# Side chains at a minibinder's interface with a CHAD domain protein

The target is a CHAD domain-containing protein from Poribacteria bacterium.

Target sequence: METTAPKIRGISPDETLEVCARQIIVSYFHQMMSYKEGAKKGSDIEFVHQMRVTSRRLRAAMDNFAACFPEKPFKKHYKKVKSITRTLGSVRDLDVLIARFEKELDPLPESEQADTRKLIERLHQKRKNARKPMLTLFAKLEETSFERKFLTFFQGL

Starting binder: MTREEKYKEADELFEEVIDASEELYDSIEARKIENGELDGDGDDSFSDIDYDDEDDAEAFQEYLPLQRAFFARFAEIRAEE

Modelled complex:
């Protein structure tokens, strides 16, 4: 019934285009940020996946409503969301690759598994390394008050 | 149509606009990877559309009527106020 990402409710017949744009962008932003703590913990790859999916949808909403906002500060926020997408993509790609090789391992006899297990171990190390820039980015977003600044600009507070 | 029905249709149109926007991002990213310009996602935006590229142009042609339909429906809803 529900999609992989929750529905976004920002269209209202009684609102100006700018107000609707703000509501849609803020709603996608909250959705994206709701996955951050799960992605940070790393116990379920779905959090990184959903955060990346939502970050792309947020950028799509921002691109569609760009004319509603002052260009320079809008581009600043847009670039920060782009960097989130890129960083999450690096981790997601390794999660996909690991899952593929783990699936290929299952039908092999144990006598033939050693090379694939070594590859999977190497990919896990690469994933651990790819998570370092992601965790650094999350820490920087908190240190610079990114969430508050984003919401202040797009809610018009 | 009732106000509620128009609101629901506008919301559904916007979901299509977002889906088409993501397909446009996919085209931009694929082109940049093919050209050696980037190694991952996150470097795709509407400012990166290459209208002379066949795949970007096709994705944009699919996107544009949806975007126009959404803004037209929104304008209709606003005109009734």
């Amino acid at each position: 019934m529900e999609t992989t990402a929750p529905k976004i409710r920002g269209i209202s017949p009684d609102e100006t285009l700018e107000v609707c744009a703000r509501q849609i962008i803020v709603s996608y932003f909250h959705q994206m940020m709701s996955y951050k703590e799960g992605a940070k913990k790393g116990s379920d790859i779905e959090f990184v996946h959903q955060m990346r999916v939502t970050s792309r949808r947020l950028r799509a909403a921002m691109d569609n409503f760009a004319a509603c906002f002052p260009e320079k500060p809008f581009k600043k926020h847009y670039k920060k969301v782009k960097s989130i997408t890129r960083t999450l993509g690096s981790v997601r790609d390794l999660d996909v690759l690991i899952a593929r090789f783990e699936k290929e391992l299952d039908p092999l006899p144990e006598s033939e598994q050693a090379d694939t297990r070594k590859l999977i171990e190497r990919l896990h190390q690469k994933r651990k390394n790819a998570r370092k820039p992601m965790l650094t980015l999350f820490a920087k977003l908190e240190e610079t008050s990114f969430e508050r600044k984003f919401l202040t600009f797009f809610q018009g507070l | 149509m009732t106000r509620e029905e128009k609101y629901k249709e506008a919301d559904e149109l916007f979901e299509e606009v977002i889906d088409a926007s993501e397909e446009l991002y996919d085209s931009i990213e694929a082109r940049k990877i093919e050209n050696g310009e980037l190694d991952g996602d996150g470097d795709d935006s509407f400012s990166d559309i290459d209208y002379d590229d066949e795949d970007d142009a096709e994705a944009f042609q699919e996107y544009l009527p949806l975007q126009r339909a959404f803004f037209a429906r929104f304008a209709e809803i606003r005109a009734e106020e």

All structures and outcomes here are computed predictions, and none has been confirmed by experiment.

## The binder's loop

The first candidate, Phe46Tyr, has lower predicted affinity than the starting binder. Phe46 rests against the target's Asp63 and hydrogen-bonds to it through its backbone. Tyrosine keeps the packing without the bond, and neighboring Ser45 leaves the target's Tyr78, suggesting that the added hydroxyl unsettles the loop. The mutation is dropped.

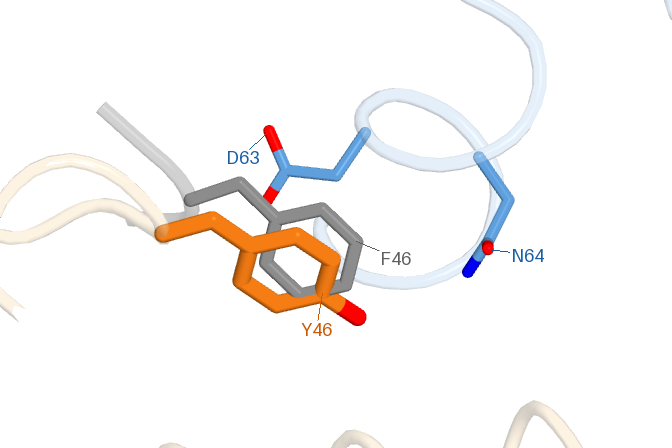
Phe46Tyr beside target Asp63 and Asn64, with the old side chain in gray, the new one in orange and target residues in blue. The close-ups each come from a single predicted structure, whose polar contacts are dashed; the text follows the consensus of the predictions, so the two can differ.

Asp43Asn leaves predicted affinity about the same. The loop aspartate forms salt bridges with the target's Lys82 and Arg86, whereas neutral asparagine only grazes Lys82. These bridges seem to contribute little, and the parent, the best design so far, stays unchanged.

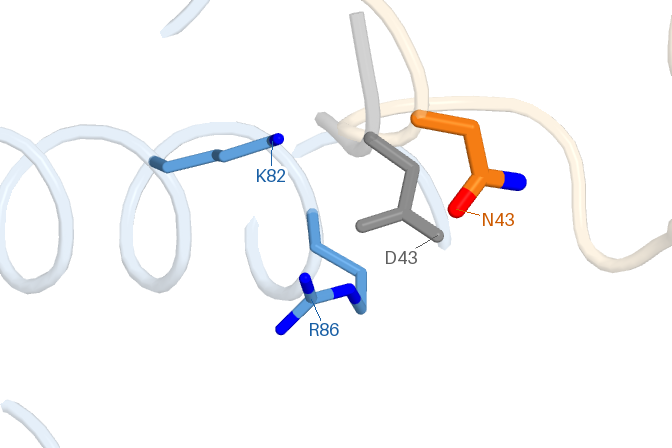
Asp43Asn with target Lys82 and Arg86.

## Along the first helix

Asp19Glu also makes little difference to predicted affinity and is set aside. The longer acid gives up the salt bridge to the target's Arg57 and finds no lasting partner. The binder's Glu15 and Glu22 also pair with that arginine, which may cushion the loss.

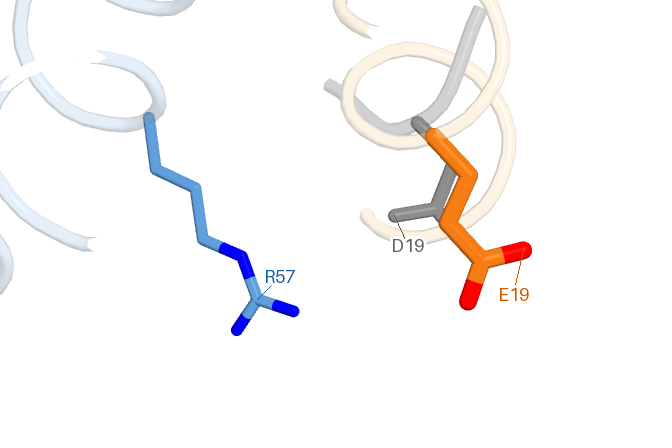
Asp19Glu with target Arg57.

With Tyr7Ile, predicted affinity is higher, and this candidate becomes the parent. Tyrosine lies across the target's Ile11, Ser12 and Pro13 and hydrogen-bonds to the Ile11 backbone. Isoleucine packs only against Pro13, but the binder's Asp11, Phe14 and Phe74 gain contact with the target's Gly10, Ile11 and Pro13, respectively. Although some other contacts lapse, the smaller side chain may let its neighbors settle against this target loop.

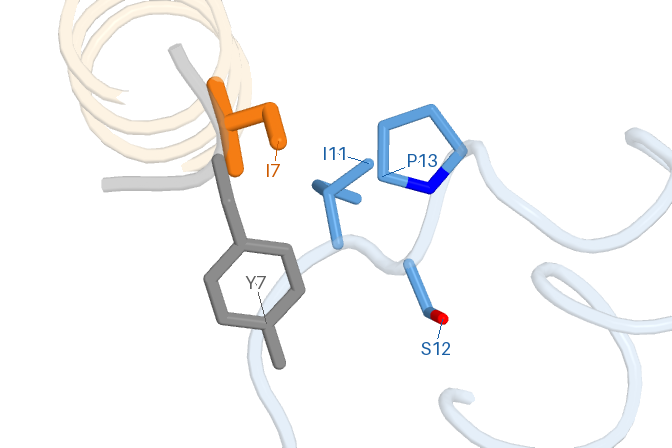
Tyr7Ile with target Ile11, Ser12 and Pro13.

Predicted affinity is far lower for Ile18Trp, which is discarded. Ile18 fits against the target's Arg57, Ala60 and Ala61, and with tryptophan there the binder has no reliably predicted placement. Small alanines allow helices to approach closely, so the bulky indole probably lacks room.

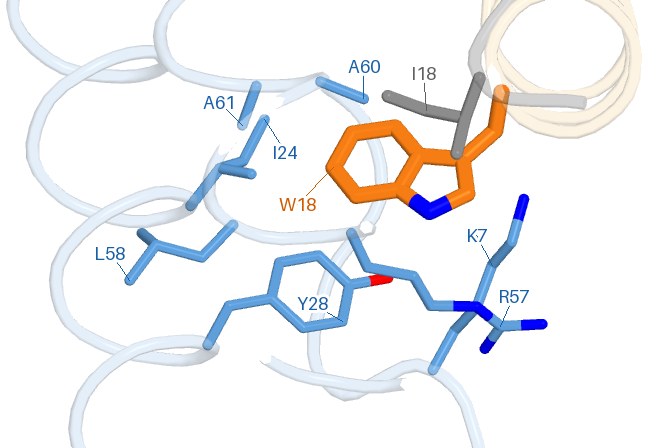
Ile18Trp among target Lys7, Ile24, Tyr28, Arg57, Leu58, Ala60 and Ala61.

Asp11Gln yields much the same predicted affinity, so aspartate stays. Glutamine no longer touches the target's Gly10, but it still packs against the target's Ile11 and hydrogen-bonds to its backbone. The negative charge appears unnecessary for this job.

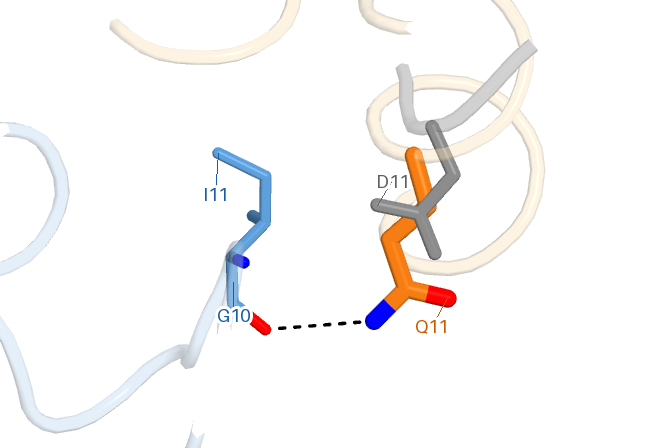
Asp11Gln with target Gly10 and Ile11.

Arg3Met has no clear effect on predicted affinity and is not kept. A salt bridge to the target's Asp14 gives way to nonpolar contact with its Pro13, while the binder's Asp11 and Phe14 lose packing against the target's Ile11. Gains and losses may roughly cancel.

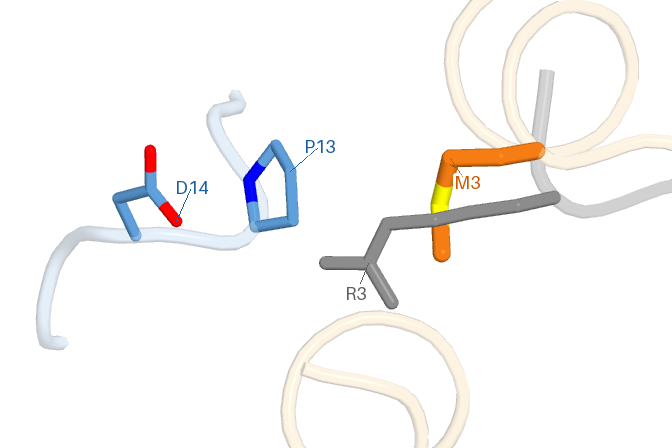
Arg3Met with target Pro13 and Asp14.

## The loop and the aromatic patch

For Asp41Gln, predicted affinity is essentially unchanged, as is the parent. In this parent, loop residue Asp41 only skims the target's Arg86. Glutamine brushes Thr85, Arg86, Gly89 and Asp93 on the target without engaging any firmly.

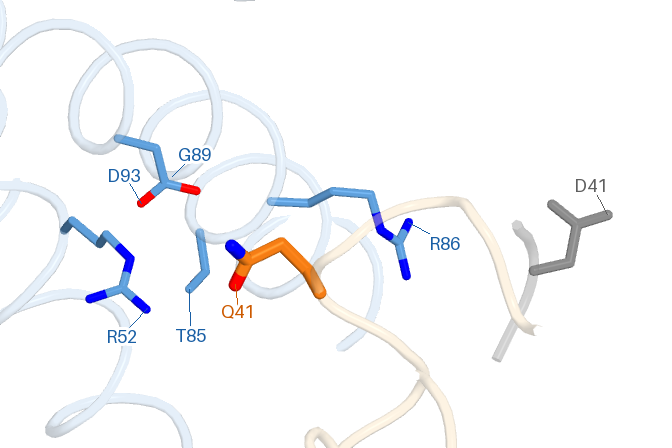
Asp41Gln with target Arg52, Thr85, Arg86, Gly89 and Asp93, with the old binder overlaid on the new pose.

Phe14Tyr gives far lower predicted affinity and is rejected. On the first helix, Phe14 nestles against the target's hydrophobic Ile11, Ile24 and Phe65. Tyrosine loses Ile11 and hydrogen-bonds to the target's Asn64, while the binder's Ser21 loses its own bond to Asn64 and Glu15 and Asp19 part from the target's Arg57. Accommodating the hydroxyl seems to shift the helix, so a new hydrogen bond can cost more than it returns.

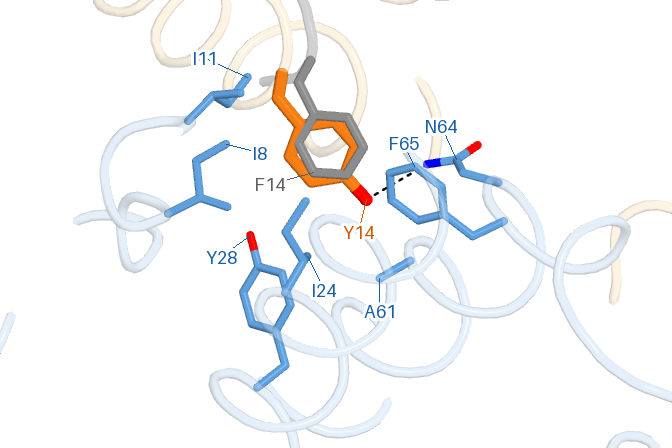
Phe14Tyr among target Ile8, Ile11, Ile24, Tyr28, Ala61, Asn64 and Phe65.

Phe74Met, on the second helix, leaves predicted affinity roughly level and is not adopted. The ring covers the target's Ile11, Pro13, Thr16, Leu17 and Cys20, of which methionine retains only Ile11 and Cys20. New contacts from the binder's Arg3 and Ile7 to the same target loop may compensate.

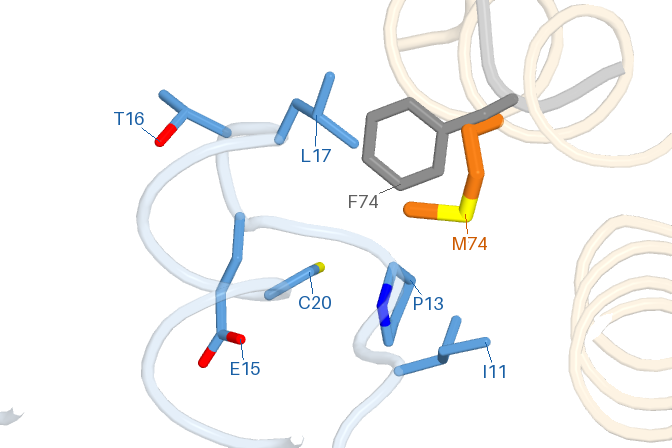
Phe74Met with target Ile11, Pro13, Glu15, Thr16, Leu17 and Cys20.

Phe74Arg likewise matches the parent in predicted affinity, and phenylalanine remains. Arginine packs against the target's Ile11 and Leu17 and hydrogen-bonds to the backbone of its Ile11, Ser12, Glu15 and Thr16. Together with methionine, this suggests that the site accepts long side chains that preserve some packing, aromatic or otherwise.

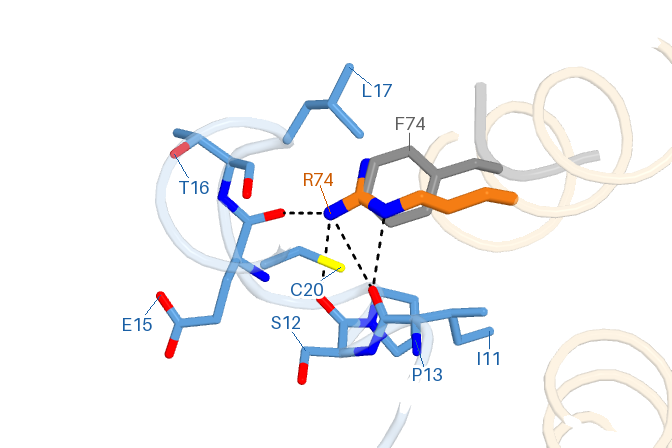
Phe74Arg with target Ile11, Ser12, Pro13, Glu15, Thr16, Leu17 and Cys20.

## The loop's acidic residues

Asp44Arg lowers predicted affinity and is dropped. Asp44 has no persistent target contact in this parent. Arginine makes a backbone hydrogen bond to the target's Arg59 but brings a positive charge near its Arg52, so repulsion is a likely cause. The binder's Glu15 also loses its salt bridge to the target's Arg57.

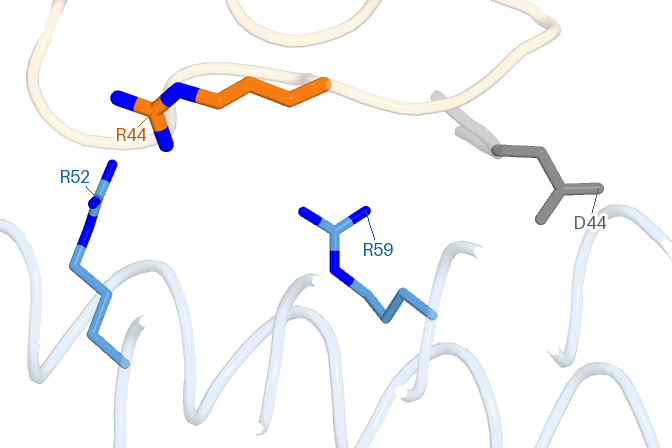
Asp44Arg with target Arg52 and Arg59, with the old binder overlaid on the new pose.

Predicted affinity hardly moves with Asp41Glu, which is not carried forward. Despite its longer reach, glutamate makes only glancing contact with the target's Arg86, just as aspartate does.

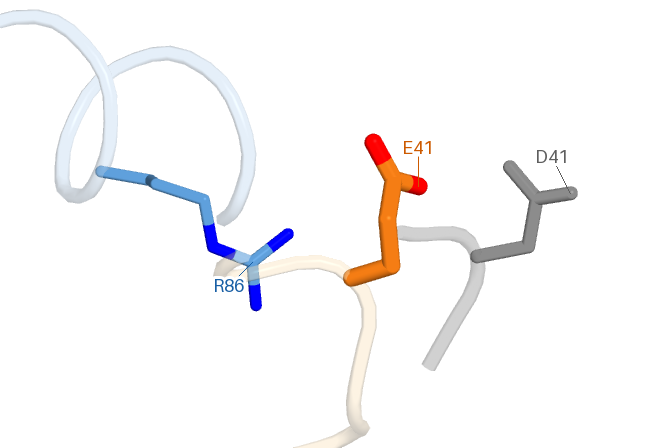
Asp41Glu with target Arg86, with the old binder overlaid on the new pose.

Asp41Tyr also comes out about even in predicted affinity, leaving the parent in place. Tyrosine goes well beyond aspartate's light touch, packing against the target's Arg86, Gly89 and Asp93, with hydrogen bonds to Arg86 and Asp93. Elsewhere, the binder's Glu15 leaves the target's Arg57 and contacts its Lys7. Since glutamine and glutamate fare similarly, position 41 seems to matter little however much it touches.

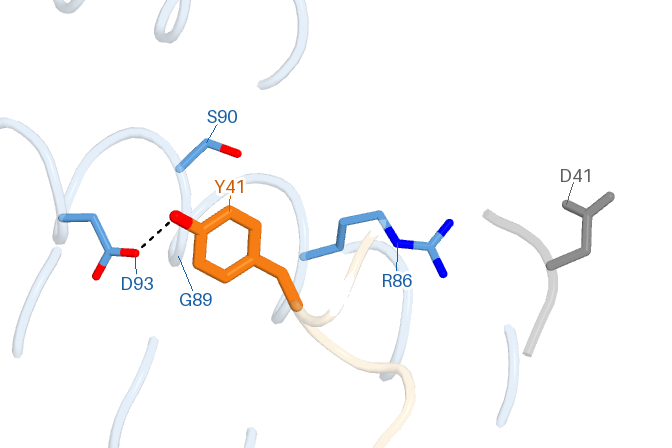
Asp41Tyr with target Arg86, Gly89, Ser90 and Asp93, with the old binder overlaid on the new pose.

## Where the binder's helices meet the target

Phe70Leu results in lower predicted affinity and is discarded. From the second helix, Phe70 presses against the target's Ile11 and Phe65. Leucine loses both and scarcely reaches the target's Ile8. It is still hydrophobic, so the missing ingredient is probably the ring's size or flat shape.

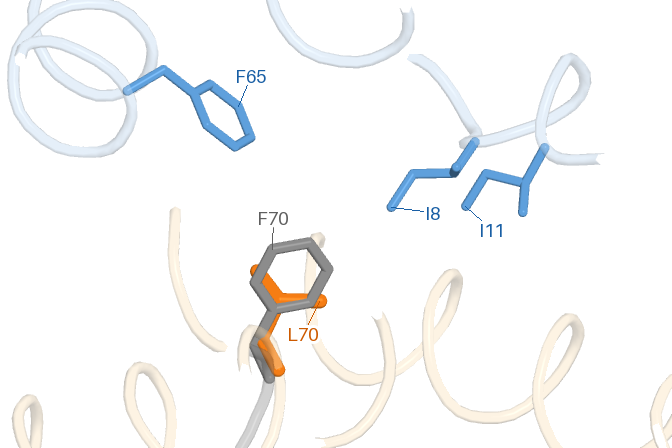
Phe70Leu with target Ile8, Ile11 and Phe65.

Glu22Ile raises predicted affinity and is kept. On the first helix, glutamate forms a salt bridge with the target's Arg57 and a backbone hydrogen bond with its Arg56. Isoleucine instead packs against both, plausibly using the nonpolar stems of their side chains while other binder acids satisfy the charges. The binder's Tyr25 also gains a hydrogen bond to the target's Tyr78, and Phe46 gains contact with the target's Asn64.

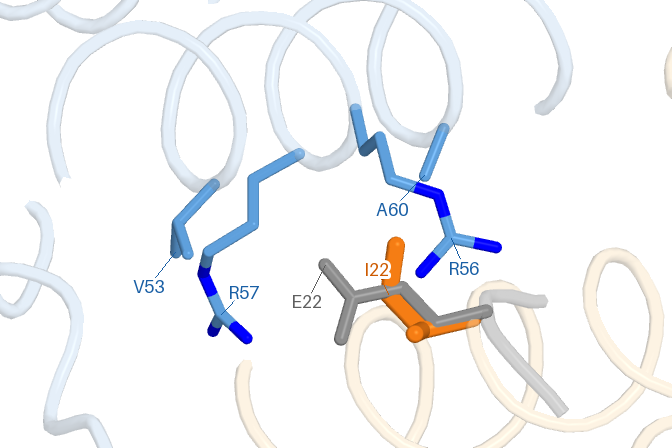
Glu22Ile with target Val53, Arg56, Arg57 and Ala60.

## What this target wants from a binder

The best design overall is Tyr7Ile/Glu22Ile, with higher predicted affinity than the starting binder and a confidently modelled interface.

Final binder: MTREEKIKEADELFEEVIDASIELYDSIEARKIENGELDGDGDDSFSDIDYDDEDDAEAFQEYLPLQRAFFARFAEIRAEE

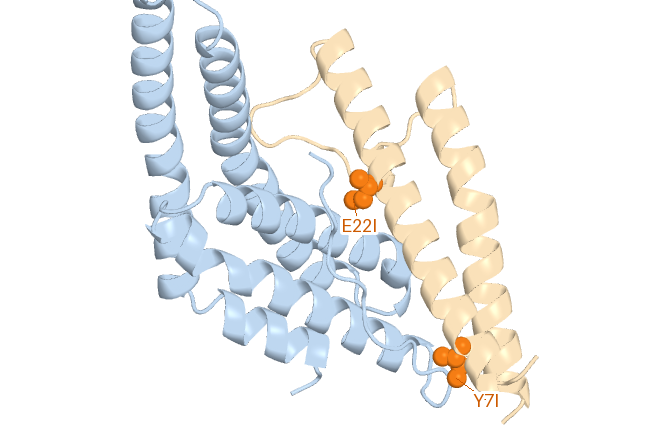
The final complex, with the target in pale blue, the binder in pale orange and the mutated side chains, Ile7 and Ile22, as orange spheres.

The predictions favor a closely fitted nonpolar core: phenylalanine at binder positions 14 and 70 against the target's Ile11 and Phe65, and isoleucine at 18 against its Ala60 and Ala61. Isoleucine is also preferred at 7, beside the target's Pro13, and at 22, along its Arg56 and Arg57. In the loop, phenylalanine suits position 46, against the target's Asp63.

Around this core, the binder's Glu15, Asp19, Asp26 and Asp44 pair with target arginines, while Ser21, Tyr25 and Tyr63 supply hydrogen bonds, though most of these residues are untested. Binder positions 3, 11, 19, 41, 43 and 74 tolerate the replacements tried without a predicted gain.

The predictions argue against a hydroxyl on the binder's Phe14 or Phe46, tryptophan's bulk at 18, a smaller leucine at 70, and a positive charge at 44 facing the target's arginines.